The target is dihydroxy-acid dehydratase from Roseobacteraceae, possibly a single domain of it: MNIGTCKGAILAGLMALAGCDVGGGATSAPPRHAVMANGALTLVAPEGFCIDKRSLKSSFALLARCDTLGDPDGAFGAPLGLITVSLSTAPAGAPSITAQSMEAALSDGTVLDRRETKDAVLLRVRGTAPAREGLSATHWRGTGQVGSHLVGLAMYGADDSGATGAEGGQLLDRLMQRTRAQAAAQVVAAGQTSTATE

The starting design is a helical minibinder of 87 residues: DDDDDDEYSARYLASFMRFQDDKDLVNNLIDMIEDLLDELDDDPDDKERPTRLIRLYIALIRQFAQSLSPRVRDPINELLDEFEARL

Predicted starting complex, target first:
């Protein structure tokens, strides 16, 4: 079979036009970053967590420990858990969110712990639903802001997972820290390009 | 004056916090489970990882559904039982 005679024509052109992807080898690692809010925000996962691409919407993402999503080397000792991320546009002139205002906004449950960091307000909550197989009634809720967007967070895990203890709150804080740092770096880079006096 | 600012912030936050626990989140998770079940049917080489992920998402929905009325919760739990039967 003399493939060499016609291969350039085919096949280079067709493969380029097909663009593709013909199945087979596209087992890509789950992403650790995602563009959300129609380009206005880049979500950055904390170490050991990856984004489930199937979950991505402009205002929602779900994260799981990277090995659960198909990267066996990506867990980095993180606890088994699930993170939900919700986005909304912050109202103009909205006051800062505090642990007190977040607690007042809870529909039910008992606050077990409160943290306010420079990047997030975090509550550790015992919900009113009983523990279910694989997930504790204890979970974290978090809120932070990135530019004009309000970011809502939750961390779920089993009773014996670090995701429902202090480490869960630390991971949500790191998510906000990384995501806010990414946004700030993008603004600084854009400003330096504009104000560069060359 | 202060009362208006506090009420506005708390009401906005309560609405946003309900979204994290609400039917929209549950519906998103249901859609993701349906996609994963299709992957199980289509890819015989790696069933353990998708099965584990489906079970985690089912558990999360069951936990959220506990706070819903029986009229909403019971159909959701029935659907989840059907998903589990396919595993």
């Amino acid at each position: 079979m003399n493939i060499g005679t016609c291969k350039g024509a085919i096949l280079a052109g067709l493969m380029a036009l097909a663009g593709c992807d013909v199945g087979g080898g596209a087992t890509s690692a789950p992403p650790r970053h995602a563009v959300m809010a129609n380009g206005a925000l880049t979500l950055v996962a904390p170490e050991g967590f990856c984004i489930d691409k199937r979950s991505l919407k402009s205002s929602f993402a779900l994260l799981a420990r990277c090995d659960t999503l198909g990267d066996p080397d990506g867990a980095f000792g993180a606890p088994l858990g699930l993170i939900t991320v919700s986005l909304s546009t912050a109202p103009a002139g909205a006051p800062s969110i505090t642990a007190q205002s977040m607690e007042a906004a809870l529909s039910d449950g008992t606050v077990l712990d409160r943290r306010e960091t420079k990047d997030a307000v975090l509550l550790r909550v015992r919900g009113t639903a009983p523990a279910r197989e694989g997930l504790s009634a204890t979970h974290w809720r978090g809120t932070g802001q990135v530019g004009s967007h309000l970011v809502g967070l939750a961390m779920y895990g089993a009773d014996d997972s670090g995701a429902t203890g202090a480490e869960g709150g630390q991971l949500l804080d790191r998510l906000m820290q990384r995501t806010r740092a990414q946004a700030a770096a993008q603004v600084v880079a854009a400003g330096q390009t504009s104000t560069a006096t060359e | 004056d202060d009362d208006d600012d506090d009420e506005y912030s708390a009401r906005y936050l309560a609405s946003f916090m309900r979204f994290q626990d609400d039917k929209d989140l549950v519906n998103n998770l249901i859609d993701m489970i349906e996609d994963l079940l299709d992957e199980l049917d289509d890819d015989p080489d790696d069933k353990e990882r998708p099965t584990r992920l489906i079970r985690l998402y089912i558990a999360l929905i069951r936990q959220f559904a506990q706070s819903l009325s029986p009229r909403v919760r019971d159909p959701i739990n029935e659907l989840l039982d059907e998903f589990e039967a396919r595993l």

The site centers on target strands bearing F60, L62, L82, S86, S88, R141 and Y156. Binder helix 1 lies across these strands and the target helix carrying M102 and A105. Helix 2 passes target D52 and R54, while helix 3 runs from target T68 to the loop around L135. Every structure and every verdict on binding here comes from calculation, not measurement. Each candidate is made from the best design so far, the parent sequence, and compared with it.

The first candidate carries L56M in helix 3, where the leucine rests against target L82. It comes out ahead in the prediction and becomes the parent sequence. Methionine keeps that contact and also reaches target L80 and G81, so its flexible chain may suit this nonpolar patch in the current pose.

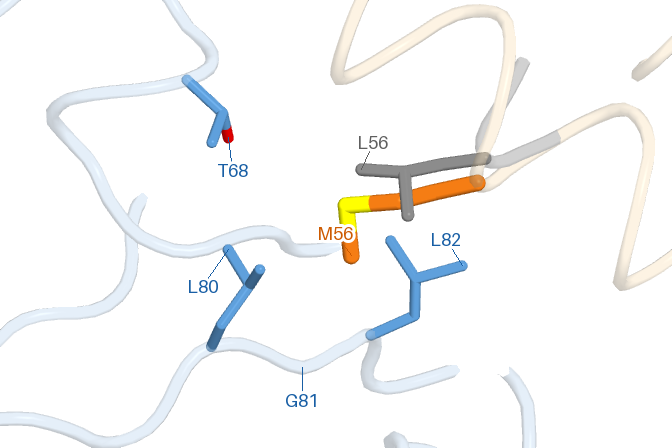
L56M beside target T68, L80, G81 and L82, with the old side chain gray, the new one orange and target residues blue. The close-ups each come from a single predicted structure, whose polar contacts are dashed; the description keeps to bonds found in a majority of the models.

Y12H alters a helix 1 tyrosine that hydrogen-bonds to target S88 and the T89 backbone and lies against P91 and L150. The prediction is essentially unchanged, and tyrosine stays. Histidine retains only the bond to target S88 and the contact with P91, suggesting that the other interactions are dispensable.

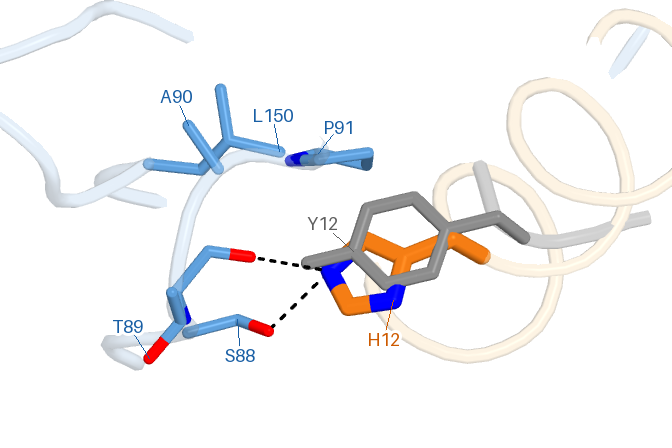
Y12H with target S88, T89, P91 and L150.

In M17F/L29N, the helix 1 methionine touches target M102 and L106, and its backbone hydrogen-bonds to R141. The helix 2 leucine only grazes target L62. The pair is predicted to bind far worse and is dropped. Phenylalanine keeps the backbone bond and meets target M102, A105 and R141, while asparagine makes only glancing contacts. A rigid ring may fit poorly, or a polar residue at 29 may weaken the binder's own packing, but the effects cannot be separated.

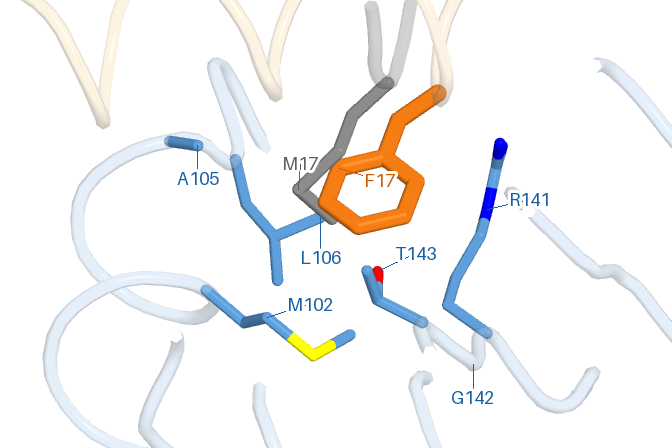
M17F with target M102, A105, L106 and R141.

A14I/Q66M changes a helix 1 alanine against target A105 and a helix 3 glutamine against target A129 and P130. The calculation disfavors it, so the parent sequence stands. Isoleucine still meets target A105 but finds no new partner, and methionine has no lasting contact. Letting go of the target loop may be the cost.

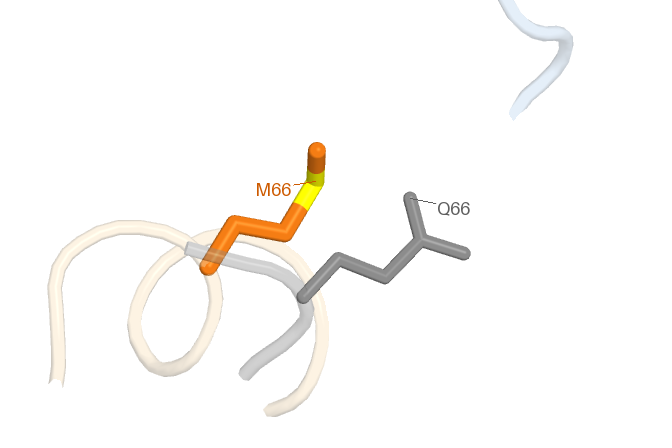
Q66M, with the old binder laid onto the new pose and no target residue near enough to draw.

F16V/Q63I replaces a helix 1 ring spread over target S86 to S88 and L150 to G152, along with a helix 3 glutamine that skims the area of target L135 and Y156. This candidate is predicted to bind better, and both mutations are carried forward. Valine stays against target S88 and G152, and its backbone hydrogen-bonds to S86. Isoleucine settles onto target L135 and Y156. The smaller residue may let helix 1 approach the strands, and isoleucine plausibly suits its hydrophobic neighbors, though neither earns the credit alone.

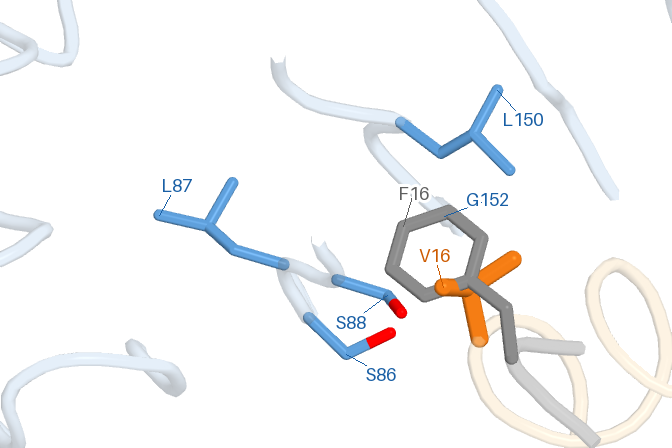
F16V with target S86, S88, L150 and G152, the old binder laid onto the new pose.

D21S removes a helix 1 aspartate that pairs with target R141 in the starting design but has no stable partner in the parent sequence. The calculation shows no real preference, and aspartate remains. Serine also lacks a partner, so there is probably little here to lose.

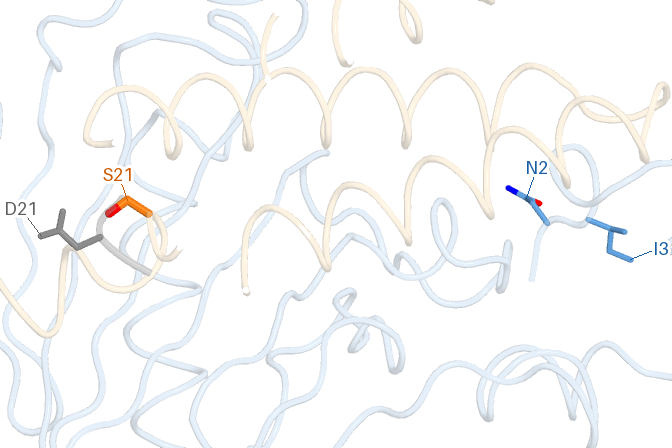
D21S with target N2 and I3.

S15P/N28I/A59S spans three helices. Binder S15 has no persistent target contact, N28 brushes target K57, and A59 sits against target L135. The combination is favored by the calculation and becomes the parent sequence. Proline lightly meets target S88, isoleucine lies along K57, and serine keeps the L135 contact while hydrogen-bonding to that residue's backbone. The added bond and nonpolar contact with the lysine's carbon chain are plausible contributors. Proline usually strains a helix, and its separate effect is unknown.

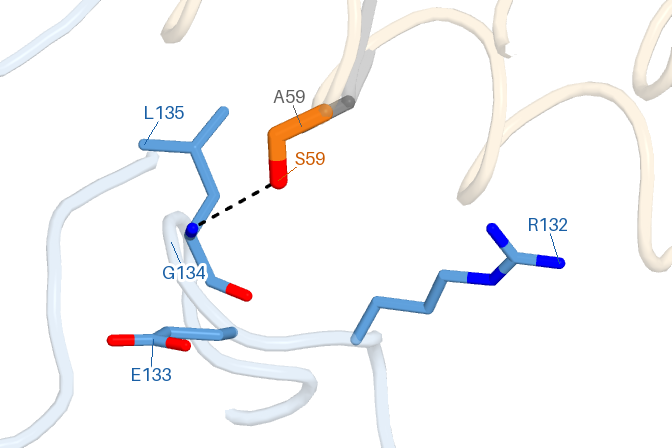
A59S with target R132, E133, G134 and L135.

In S9V/L25Q/M56L, the helix 1 serine skims target P95, S96 and S101, the helix 2 leucine touches target F60, and the methionine covers target T68, L80 and L82. The candidate comes out level in the prediction and is not kept. Valine gains target S101, A104 and A105, glutamine stays on F60, and the restored leucine meets L80, G134 and L135. Gains and losses may cancel, or methionine may matter less in this background.

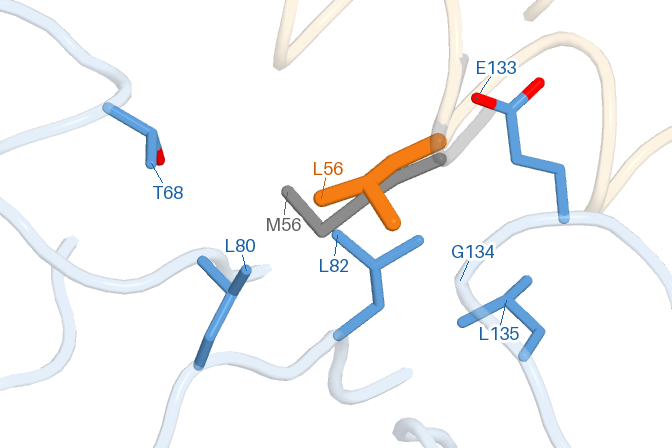
M56L with target T68, L80, L82, G134 and L135.

M17H changes the methionine nestled among target M102, A105 and L106, with its backbone bonded to R141. The mutation is expected to hurt and is discarded. Histidine loses all these interactions and only grazes target F60 and S86. Such different neighbors suggest that the binder shifts, leaving the methionine's niche unfilled.

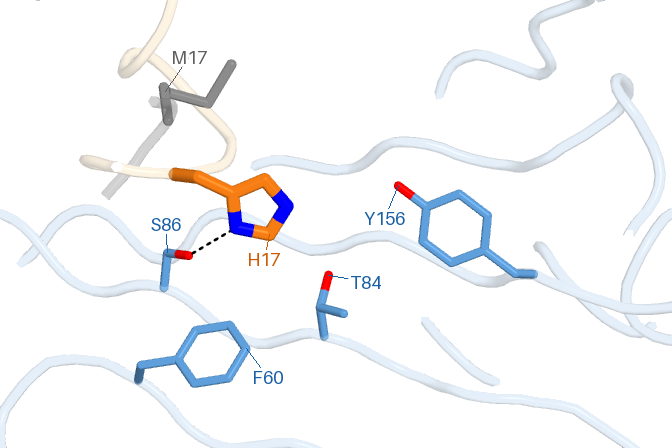
M17H with target F60, T84, S86 and Y156, the old binder laid onto the new pose.

M17L/D35E/L53M alters that same methionine, a helix 2 aspartate just within reach of target R54, and a helix 3 leucine on target T68. It falls far behind in the prediction, and none of it is kept. Yet glutamate forms a salt bridge with target R54, the new methionine still meets T68, and the new leucine loses only A105. Elsewhere, binder R18 and R49 lose hydrogen bonds to the target backbone, and binder L36 leaves target R54. Small changes in shape may disturb the wider fit, though the local contacts hardly explain so large a drop.

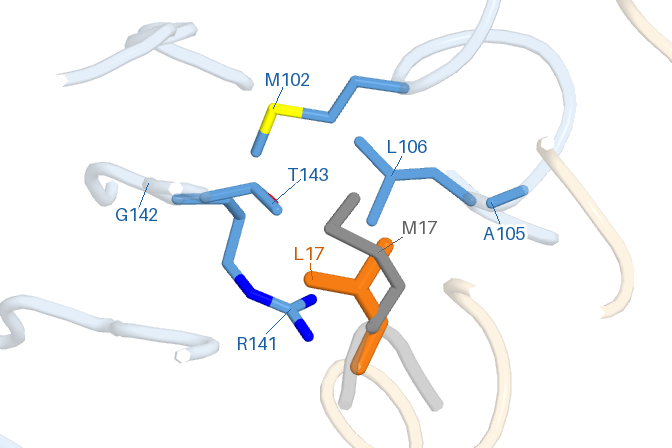
M17L with target M102, A105, L106 and R141.

Y8Q/M17H replaces a helix 1 tyrosine resting on target P95 and, again, the methionine beside target M102, A105 and L106. Predicted binding is about the same, so the parent sequence stays. Glutamine keeps the contact with target P95. This time histidine remains near target L106, preserves the backbone bond to R141, and hydrogen-bonds to R141, T143 and the G142 backbone. Histidine thus seems tolerable when its ring finds polar partners. The contacts do not reveal why Y8Q makes this difference.

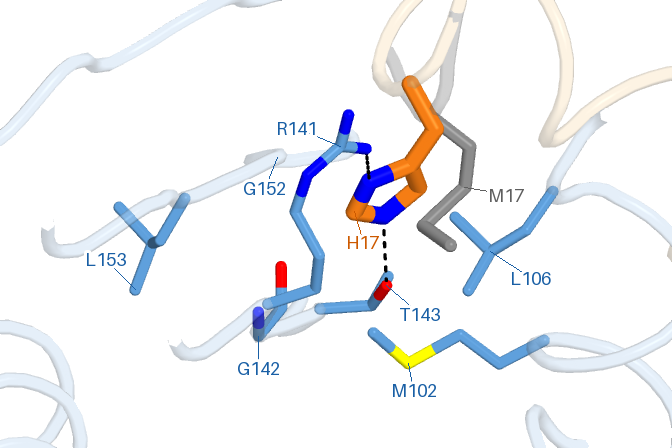
M17H with target L106, R141, G142, T143 and G152.

In R18M/Y57N, the helix 1 arginine hydrogen-bonds to the backbone of target A105 and touches S107. The helix 3 tyrosine hydrogen-bonds to target D52 and lies against L62 and L82. This candidate is predicted to bind worse and is set aside. Methionine merely brushes target R141, and asparagine scarcely reaches L82. Each position gives up both hydrogen bonding and packing, so either could account for the decline.

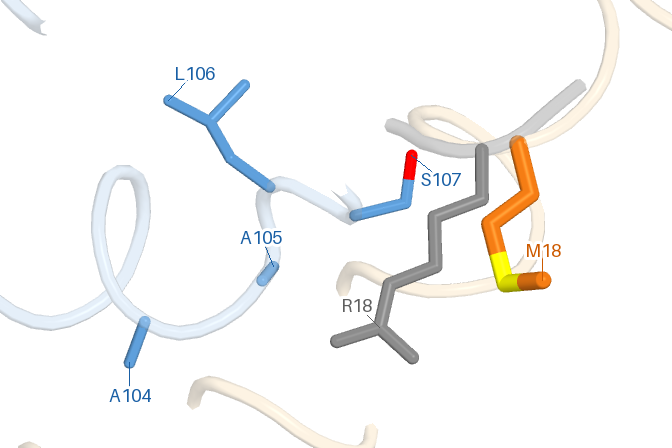
R18M with target A104, A105, L106 and S107.

R52F replaces a helix 3 arginine that touches target L80 and sits near the like charge of target R65. The calculation treats it as a tie, and arginine is retained. Phenylalanine removes the repulsion and meets target T68 and L80, but binder M56 loses target L80 and binder S59 loses its bond to target L135. These changes may offset each other.

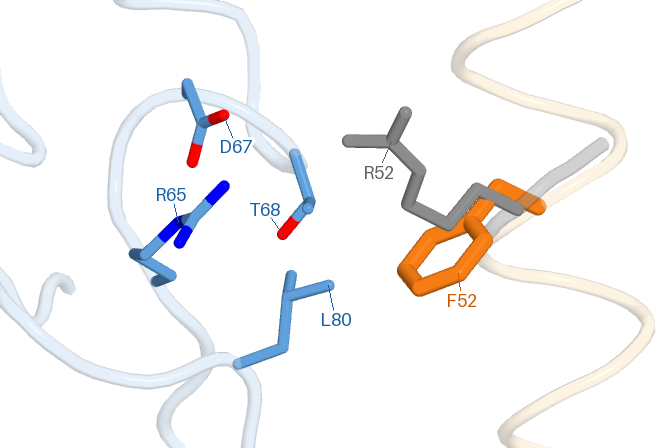
R52F with target R65, D67, T68 and L80.

L13I/Q20N/L60F changes a helix 1 leucine against target I97, S101 and M102, a glutamine grazing target R141, and a helix 3 leucine among target L82, L135 and Y156. It is strongly disfavored by the calculation and goes no further. Isoleucine trades target M102 for A105, asparagine has no stable partner, and phenylalanine trades target L135 for T84. Altered branching or extra bulk may spoil a close hydrophobic fit, although no single mutation can be blamed.

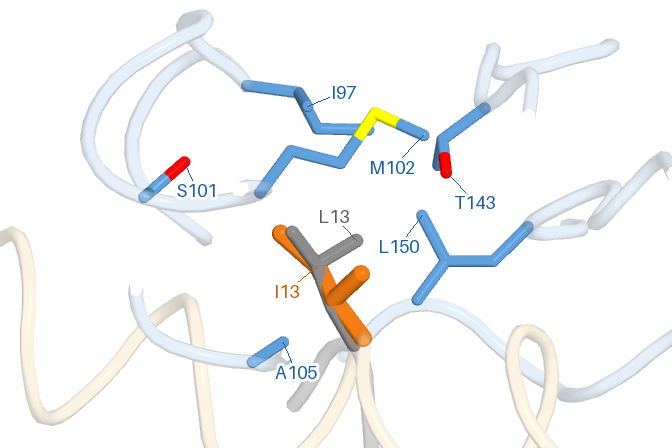
L13I with target I97, S101, M102 and A105.

D35E alone lengthens the helix 2 aspartate at the edge of target R54. It is expected neither to help nor to hurt, and is not adopted. Glutamate lies against the arginine without a salt bridge. This suggests that the large predicted loss for M17L/D35E/L53M comes from the other mutations or from the combination.

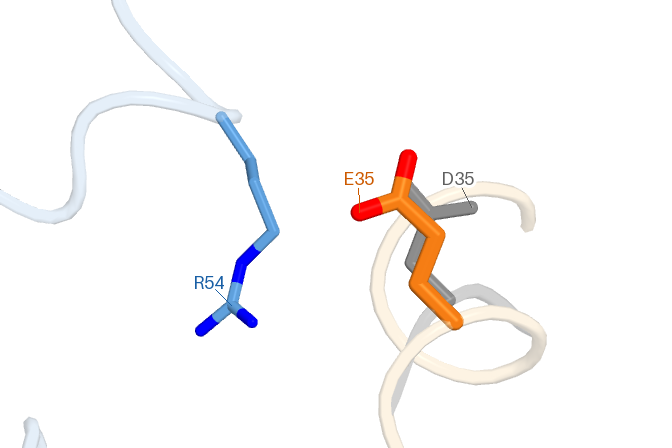
D35E with target R54.

The best design carries S15P/F16V/N28I/L56M/A59S/Q63I and is predicted to bind far better than the start, with a confidently modelled interface: DDDDDDEYSARYLAPVMRFQDDKDLVNILIDMIEDLLDELDDDPDDKERPTRLIRMYISLIRIFAQSLSPRVRDPINELLDEFEARL

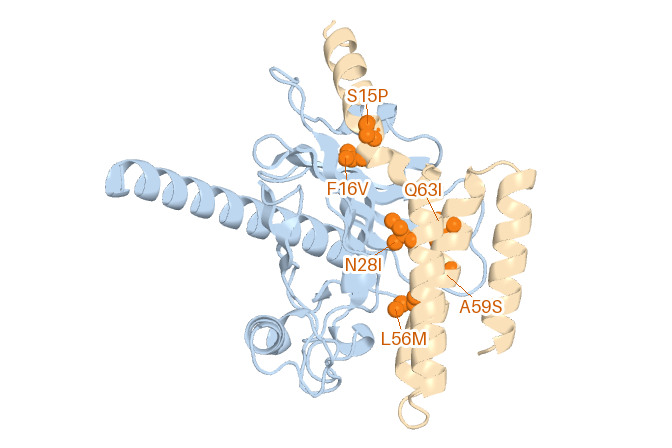
The final complex, with the target pale blue, the binder pale orange and side chains that differ from the start as orange spheres.

For this target, the predictions favor moderately sized nonpolar side chains in two main patches. On binder helix 1, L13 and M17 meet the region around target M102, while a small V16 and an aromatic F19 cover the strands. On binder helix 3, a flexible M56 meets target L80 and L82, and the aliphatic L60 and I63 meet target L135 and Y156. Helix 2 adds nonpolar contact through L25, I28 and M32. Of the retained mutations, only L56M shows its predicted benefit in isolation.

Around these patches, the favored design places hydrogen-bond donors: binder R18, R49 and S59 reach the target backbone at A105, T68 and L135, and binder Y57 reaches target D52.

The predictions argue for keeping binder M17, since no candidate replacing it comes out ahead. They also discourage reshaping L13 and L60, stripping the polar reach of R18 and Y57, or giving up Q66, though each warning rests on combined mutations. Adjusting charged residues at binder positions 21, 35 or 52 alone brings no predicted gain, so a close fit appears to deserve attention first.